User: The target is a HEPN domain-containing protein from Pyrobaculum: MAYCGNALYELERARVSLRGRSPDDLLDAARRVLRAYYYLRGIDPGYALVSLAESALADERLSDLVKAVGLLSLARAYGARRSLVDSARKIVESRCMEVQREYEERCK

The starting nanobody, numbered sequentially along its chain, is: QVQLVESGGRLVQTGGSLRLSCAASGDINDDYILGWFRQAPGKEREFVAAIWLRYGITYYADSVAGRFTISRDNAKNTVALQMNSLKPEDTAIYYCAAFDVFPDPGNNPYWGQGTQVTVSS

In silico complex, binder last:
Amino acid sequence: MAYCGNALYELERARVSLRGRSPDDLLDAARRVLRAYYYLRGIDPGYALVSLAESALADERLSDLVKAVGLLSLARAYGARRSLVDSARKIVESRCMEVQREYEERCK
Amino acid sequence: QVQLVESGGRLVQTGGSLRLSCAASGDINDDYILGWFRQAPGKEREFVAAIWLRYGITYYADSVAGRFTISRDNAKNTVALQMNSLKPEDTAIYYCAAFDVFPDPGNNPYWGQGTQVTVSS
Repeated sequence: MAYCGNALYELERARVSLRGRSPDDLLDAARRVLRAYYYLRGIDPGYALVSLAESALADERLSDLVKAVGLLSLARAYGARRSLVDSARKIVESRCMEVQREYEERCK
Repeated sequence: QVQLVESGGRLVQTGGSLRLSCAASGDINDDYILGWFRQAPGKEREFVAAIWLRYGITYYADSVAGRFTISRDNAKNTVALQMNSLKPEDTAIYYCAAFDVFPDPGNNPYWGQGTQVTVSS
């Protein structure tokens, strides 16, 4: 698998970012989980990351991650209620675990 | 540069309906979220509703969920807020805002000038 190293790197960085609690930390984590998702499909997500989020919306396991990115952007712009940020964090954590499992299935 | 122009604010009776519109122009793309915020006299500006242009994903404050609907016009960079079952508590200046989902450093929201909505008893 051509991008297994890139996928693992993004997943490791996402877990570091998930130790934080700010919208910026969670946005970084969410972006990295999406990048890992595309690396596991043989795609370098550079510019295409935005366009490829449509494919993640079609995947029931990842569609709420894309929604959470929008929520976190809103939270960053206006100072979110803590409960909203916590809900988005749970989504990002859950999707990170699922993409990590996919990494182990495809790359080990 | 993004420019936002709101329209549609007026006086309306309790229980009535009103449709606000926001036309966006300039360097806007589909990875912007366009939204509505409101500010009543003596209160902080609060979130009302937003839409992520690329995906059509919508977000609502609890206080308006089920009564308000945000939508976009795909022919233009225009978003609308349909407000039903209006209450006196909805009286406020309504502002359109736009912000980038994946911002570069220093990226700040753009704001319109606002449109007044008044809901009478």

All structures and binding outcomes here are computed predictions, not measurements.

Is the nanobody swap I57V predicted to harm or help the complex?

Reply: Harm it, so the starting design remains the current lead. I57 rests against target K67, whereas the valine variant cannot be placed reliably. Valine is one carbon smaller and may fill this spot less well.

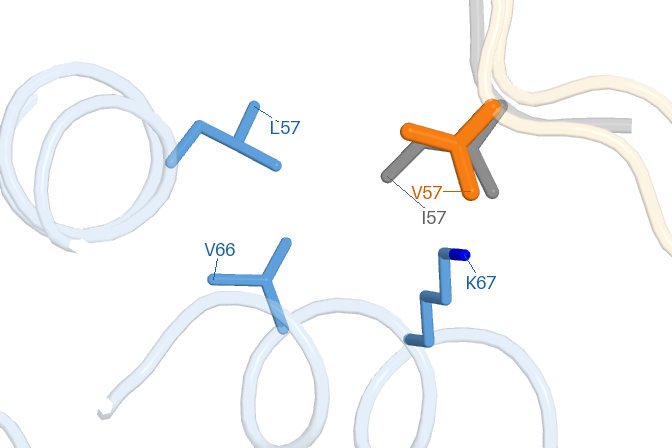
I57V beside target L57, V66 and K67, with the old side chain gray, the new one orange and target residues blue. Throughout, dashed lines are the polar contacts of just the one model drawn; the text counts only contacts that most of the models share.

User: Do Y55T, I57F and P103S together strengthen or weaken the modelled complex?

Reply: They strengthen it in the prediction, and all three carry forward. T55 gives up tyrosine's broad packing and its hydrogen bond to the target V50 backbone. F57 covers target V66 as well as K67, and the backbones of binder S103 and V101 gain hydrogen bonds to target R76. Removing proline may let CDR3 adjust, but no single swap can take the credit.

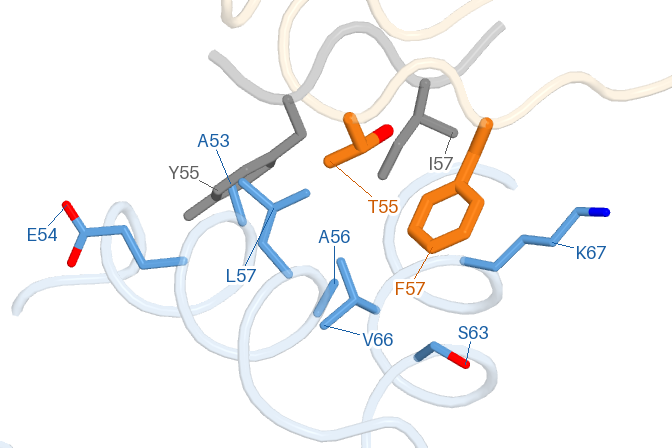
Y55T and I57F near target E54, L57, V66 and K67.

User: Is the Y59D variant a weaker or stronger predicted partner?

Reply: Far weaker, the prediction suggests, so it is dropped. In CDR2, Y59 hydrogen-bonds to the target K67 backbone and lies across K67, G70, L71 and L74. Aspartate leaves no dependable pose; a short, charged group probably suits this largely nonpolar patch poorly.

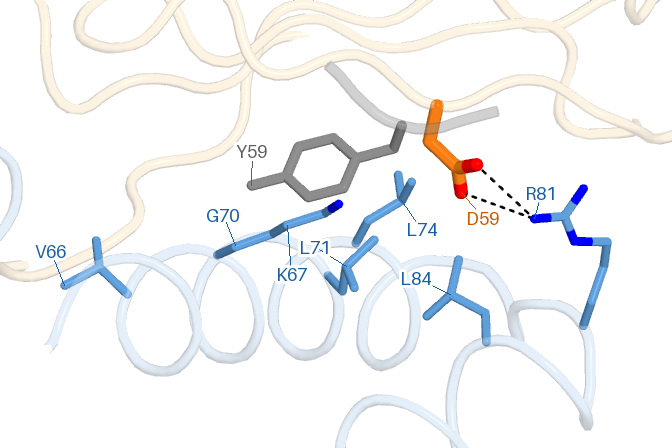
Y59D near target K67, G70, L71 and L74.

User: Is R54E a gain-of-affinity swap?

Reply: No, it reduces predicted affinity and is discarded. Binder R54 only grazes target V50, while the new glutamate sits against target E54, where like charges probably repel. Binder P109 also loses contact with target A77.

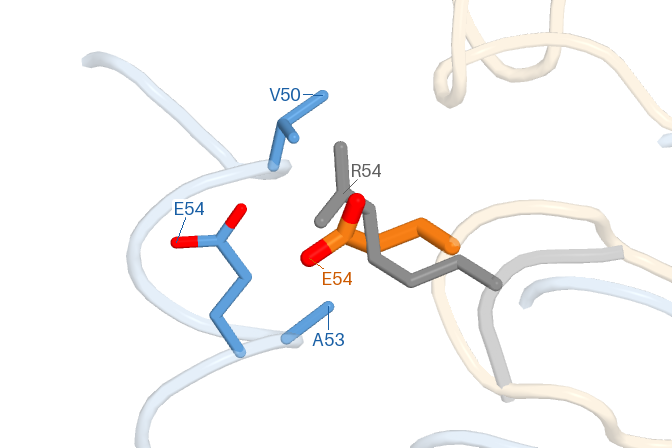
R54E near target V50, A53 and E54.

User: Are F57W, A98V and F99V harmful or helpful together?

Reply: Harmful, as modelled, and none is kept. The pose shifts, and W57 trades target V66 for L71. In CDR3, V98 gains a backbone hydrogen bond to target Y78, while the smaller V99 loses target A77. Their effects cannot be separated.

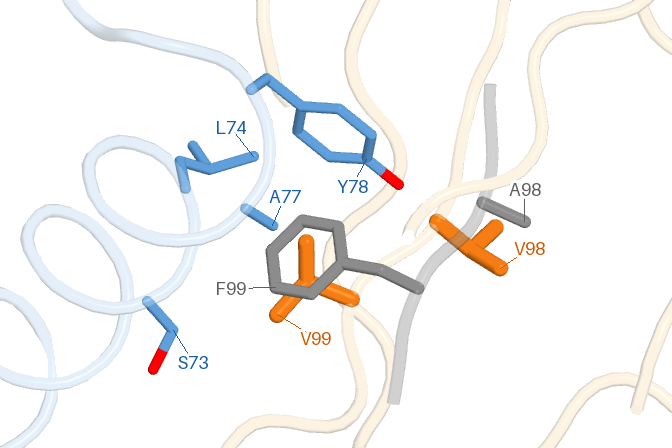
F99V and A98V near target S73, L74, A77 and Y78.

User: Does N29T strengthen or weaken the complex?

Reply: It is predicted to strengthen it and joins the current lead. Neither side chain at this CDR1 position touches the target consistently, and binder D31 now lies near the like-charged target E54. The contacts do not explain the gain.

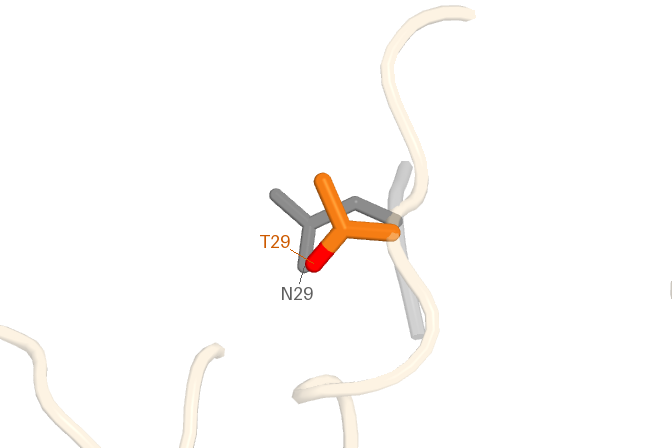
N29T, with no target residue close enough to draw.

User: Do F57Y, F102L and S103L make a weaker or stronger partner?

Reply: Weaker, by the prediction, so the current lead stands. Y57 adds a hydrogen bond to the target S63 backbone. However, L102 keeps only V50 of the target's L49, V50 and A53 patch, and L103 loses the backbone bond to target R76. The CDR3 losses may contribute, though this step isolates nothing.

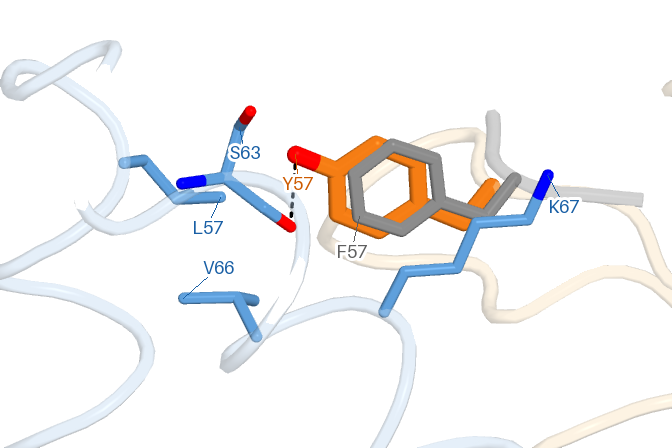
F57Y near target L57, S63, V66 and K67.

User: Does F57V bring a gain in affinity?

Reply: No, computed affinity falls sharply, and F57 stays. Valine touches target L57 and K67 but loses V66. Together with I57V, this suggests valine is too small to span target V66 and K67.

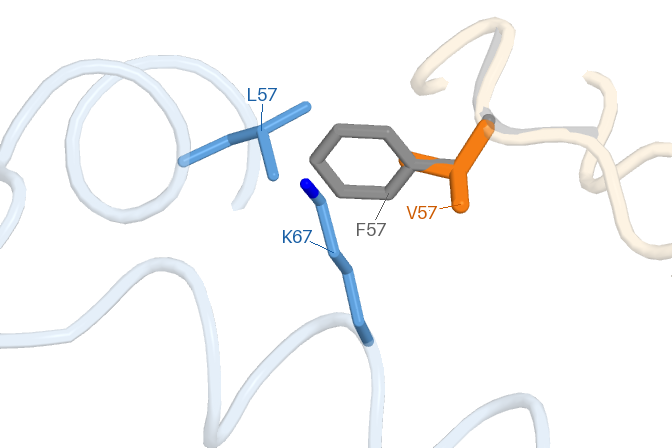
F57V near target L57 and K67, with the old binder laid onto the new pose.

User: Is F102E harmful or helpful?

Reply: Neither; it is predicted to be roughly neutral and is not adopted. F102 sits against target L49, V50 and A53. Glutamate loses A53 but forms a salt bridge with target R31 and hydrogen bonds to the L49 and V50 backbones. These may just repay the cost of losing the ring and partly burying a charge.

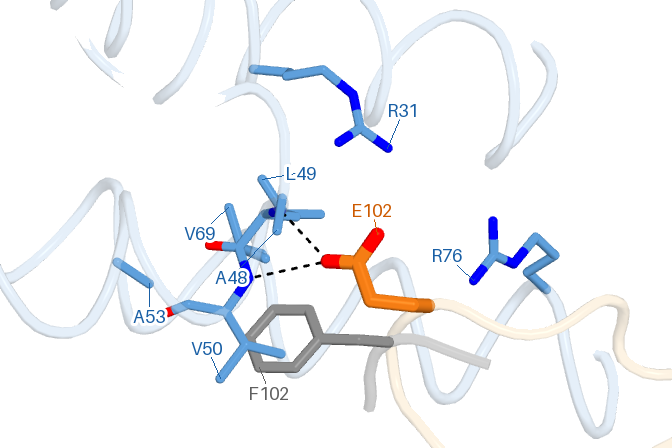
F102E near target R31, L49, V50 and A53.

User: Does P105F strengthen or weaken the complex?

Reply: It does neither in the prediction, so P105 stays. This CDR3 proline only brushes target D24 and R76, and phenylalanine finds no lasting contact, so there seems little to lose or gain.

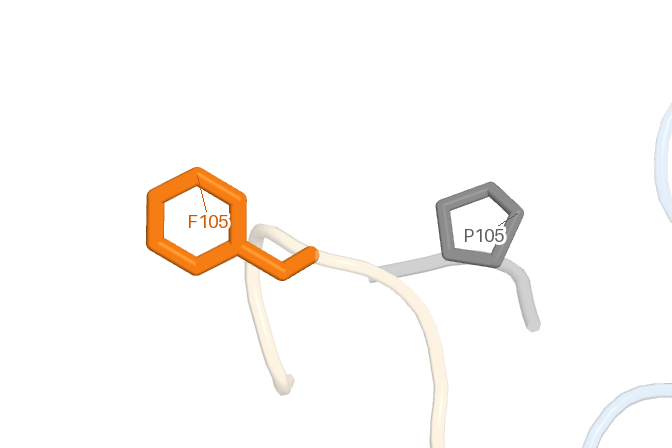
P105F, with the old binder laid onto the new pose and no target residue near enough to draw.

User: Is the F99W variant a weaker or stronger partner?

Reply: Weaker, it appears from the prediction, and it is set aside. Tryptophan keeps phenylalanine's contacts with target S73, L74 and A77 and adds hydrogen bonds to S73. Its bulk may fit awkwardly, but the contacts alone do not explain the loss.

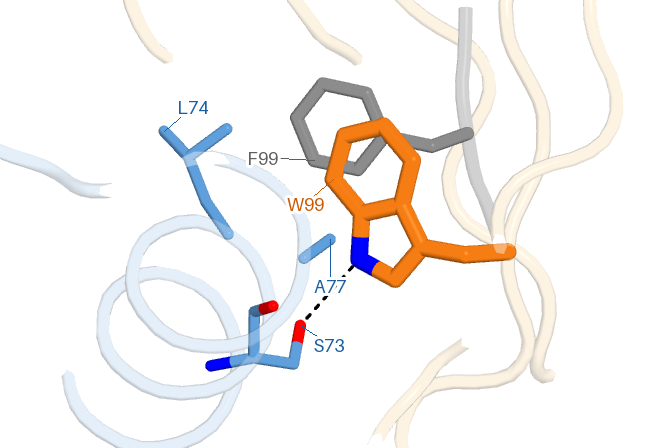
F99W near target S73, L74 and A77.

User: Is Y59T a gain-of-affinity swap?

Reply: No, predicted affinity drops steeply, and Y59 stays. No trustworthy pose emerges. Threonine has a hydroxyl, but is probably too short to reach the target K67 backbone or cover G70 and L71 as tyrosine does.

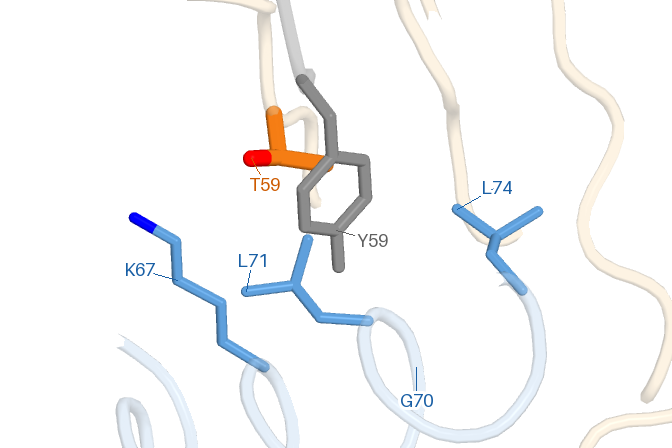
Y59T near target K67, G70, L71 and L74.

User: Are T55S, Y59P and V101G harmful or helpful together?

Reply: Very harmful, as computed, and all are dropped. In the current lead, T55 touches target L57, Y59 bonds to target K67, and the V101 backbone bonds to target S73 and R76. The variant has no reliable placement. Losing Y59 could suffice, though the other swaps may contribute.

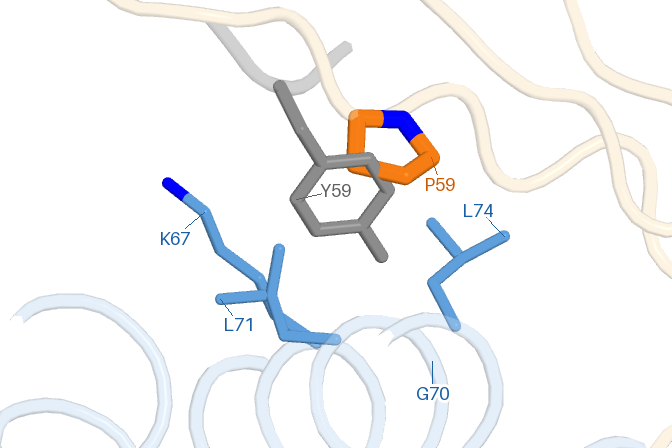
Y59P near target K67, G70, L71 and L74.

User: Does R54N strengthen or weaken the complex?

Reply: It weakens the modelled complex, so R54 stays. In the current lead, arginine lies against target L57 and forms a salt bridge with target E54. Asparagine offers only a hydrogen bond to E54. As with R54E, a long, positive side chain seems preferable.

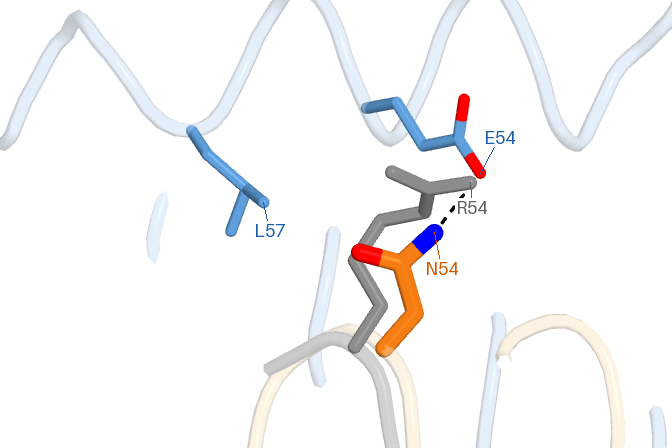
R54N near target E54 and L57.

User: Is the F99H variant a weaker or stronger partner?

Reply: Far stronger, the prediction suggests, and it becomes the current lead. Histidine keeps the packing against target S73, L74 and A77, hydrogen-bonds to the side chain and backbone of S73, and both touches and hydrogen-bonds to target Y78. Tryptophan also bonds to S73, so histidine's compact ring and its link to Y78 are the likelier advantages.

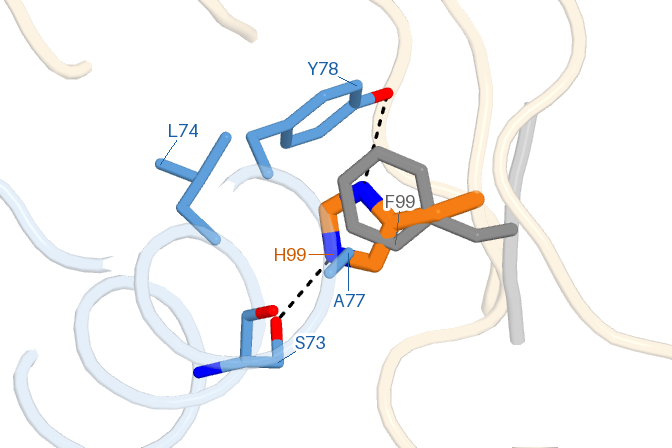
F99H near target S73, L74, A77 and Y78.

User: Is F57Y on its own a gain-of-affinity swap?

Reply: No, it lowers expected affinity and is not kept. Both rings rest on target V66 and K67, so the contacts give no clear cause. The added hydroxyl may lose contact with water without finding a partner.

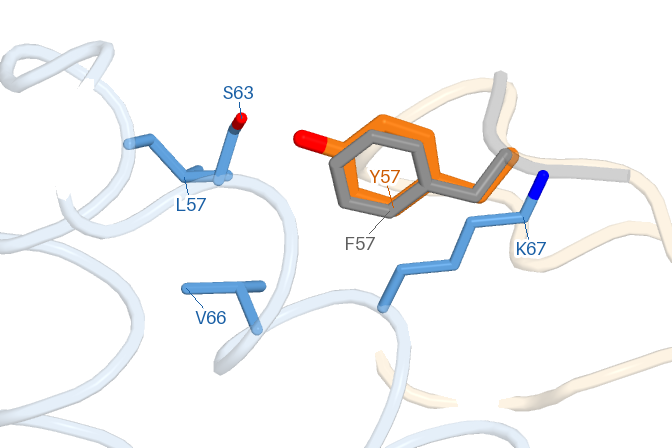
F57Y beside target L57, S63, V66 and K67.

User: Is Y59L harmful or helpful?

Reply: Very harmful in the prediction, leaving the current lead unchanged. Tyrosine's hold on target K67, G70, L71 and L74 gives way to an uncertain pose. Leucine lacks both ring and hydroxyl, so being hydrophobic is apparently not enough.

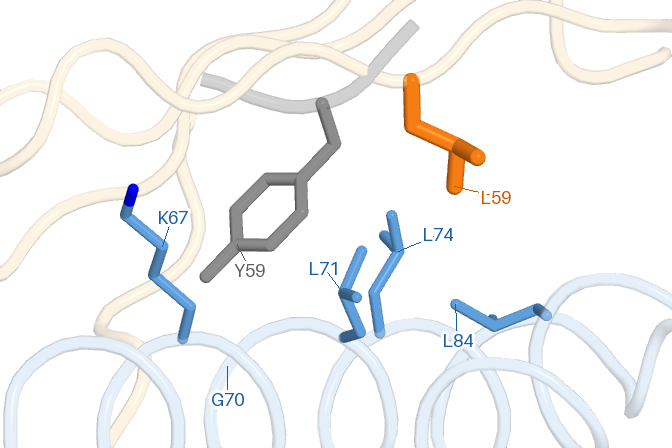
Y59L near target K67, G70, L71 and L74.

User: Do T58L, Y59F and S103G strengthen or weaken the complex?

Reply: They are predicted to weaken it and are dropped. L58 retains its backbone bond to target K67, and G103 gains one to target R76. F59 preserves tyrosine's packing but loses its hydrogen bond, and binder A50 loses target L74. The ring may secure the pose while the hydroxyl adds to it, but this step does not isolate Y59F.

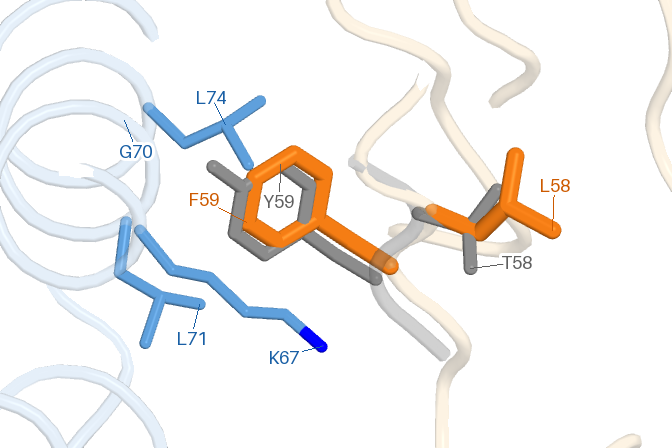
Y59F and T58L near target K67, G70, L71 and L74.

User: Which design is best overall?

Reply: The one carrying N29T, Y55T, I57F, F99H and P103S. It has a confidently modelled interface and is predicted to bind far better than the start: QVQLVESGGRLVQTGGSLRLSCAASGDITDDYILGWFRQAPGKEREFVAAIWLRTGFTYYADSVAGRFTISRDNAKNTVALQMNSLKPEDTAIYYCAAHDVFSDPGNNPYWGQGTQVTVSS

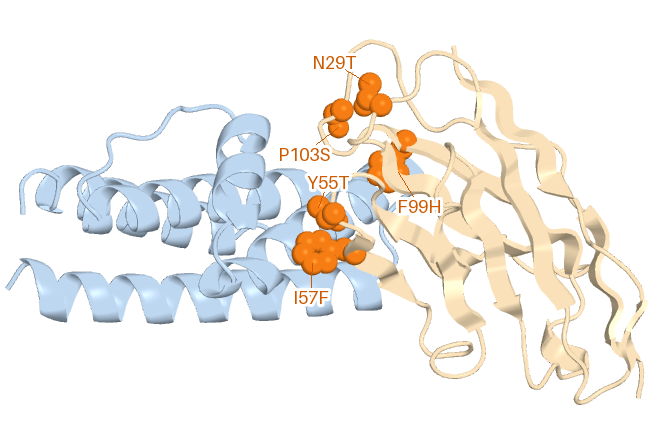
The final complex, with the target pale blue, the binder pale orange and side chains that differ from the start as orange spheres.

User: What does this target want from a binder?

Reply: The predictions favor well-fitted rings along the target's helical surface from V66 to Y78. At binder position 59 they favor tyrosine, lying over target G70 and L71 and bonding to the K67 backbone. At binder 57 they favor phenylalanine across target V66 and K67, and at binder 99, histidine linking target S73 and Y78.

Around that core, binder F37 and F47 cover target Y78 and L74, the CDR3 backbone bonds to target R76, and arginine fares best of the residues tried at binder 54. Binder 102 accepts phenylalanine or glutamate, and 105 proline or phenylalanine.

The binder changes to avoid, by these predictions, are removing the ring at 59, valine or tyrosine at 57, tryptophan at 99, and glutamate or asparagine at 54.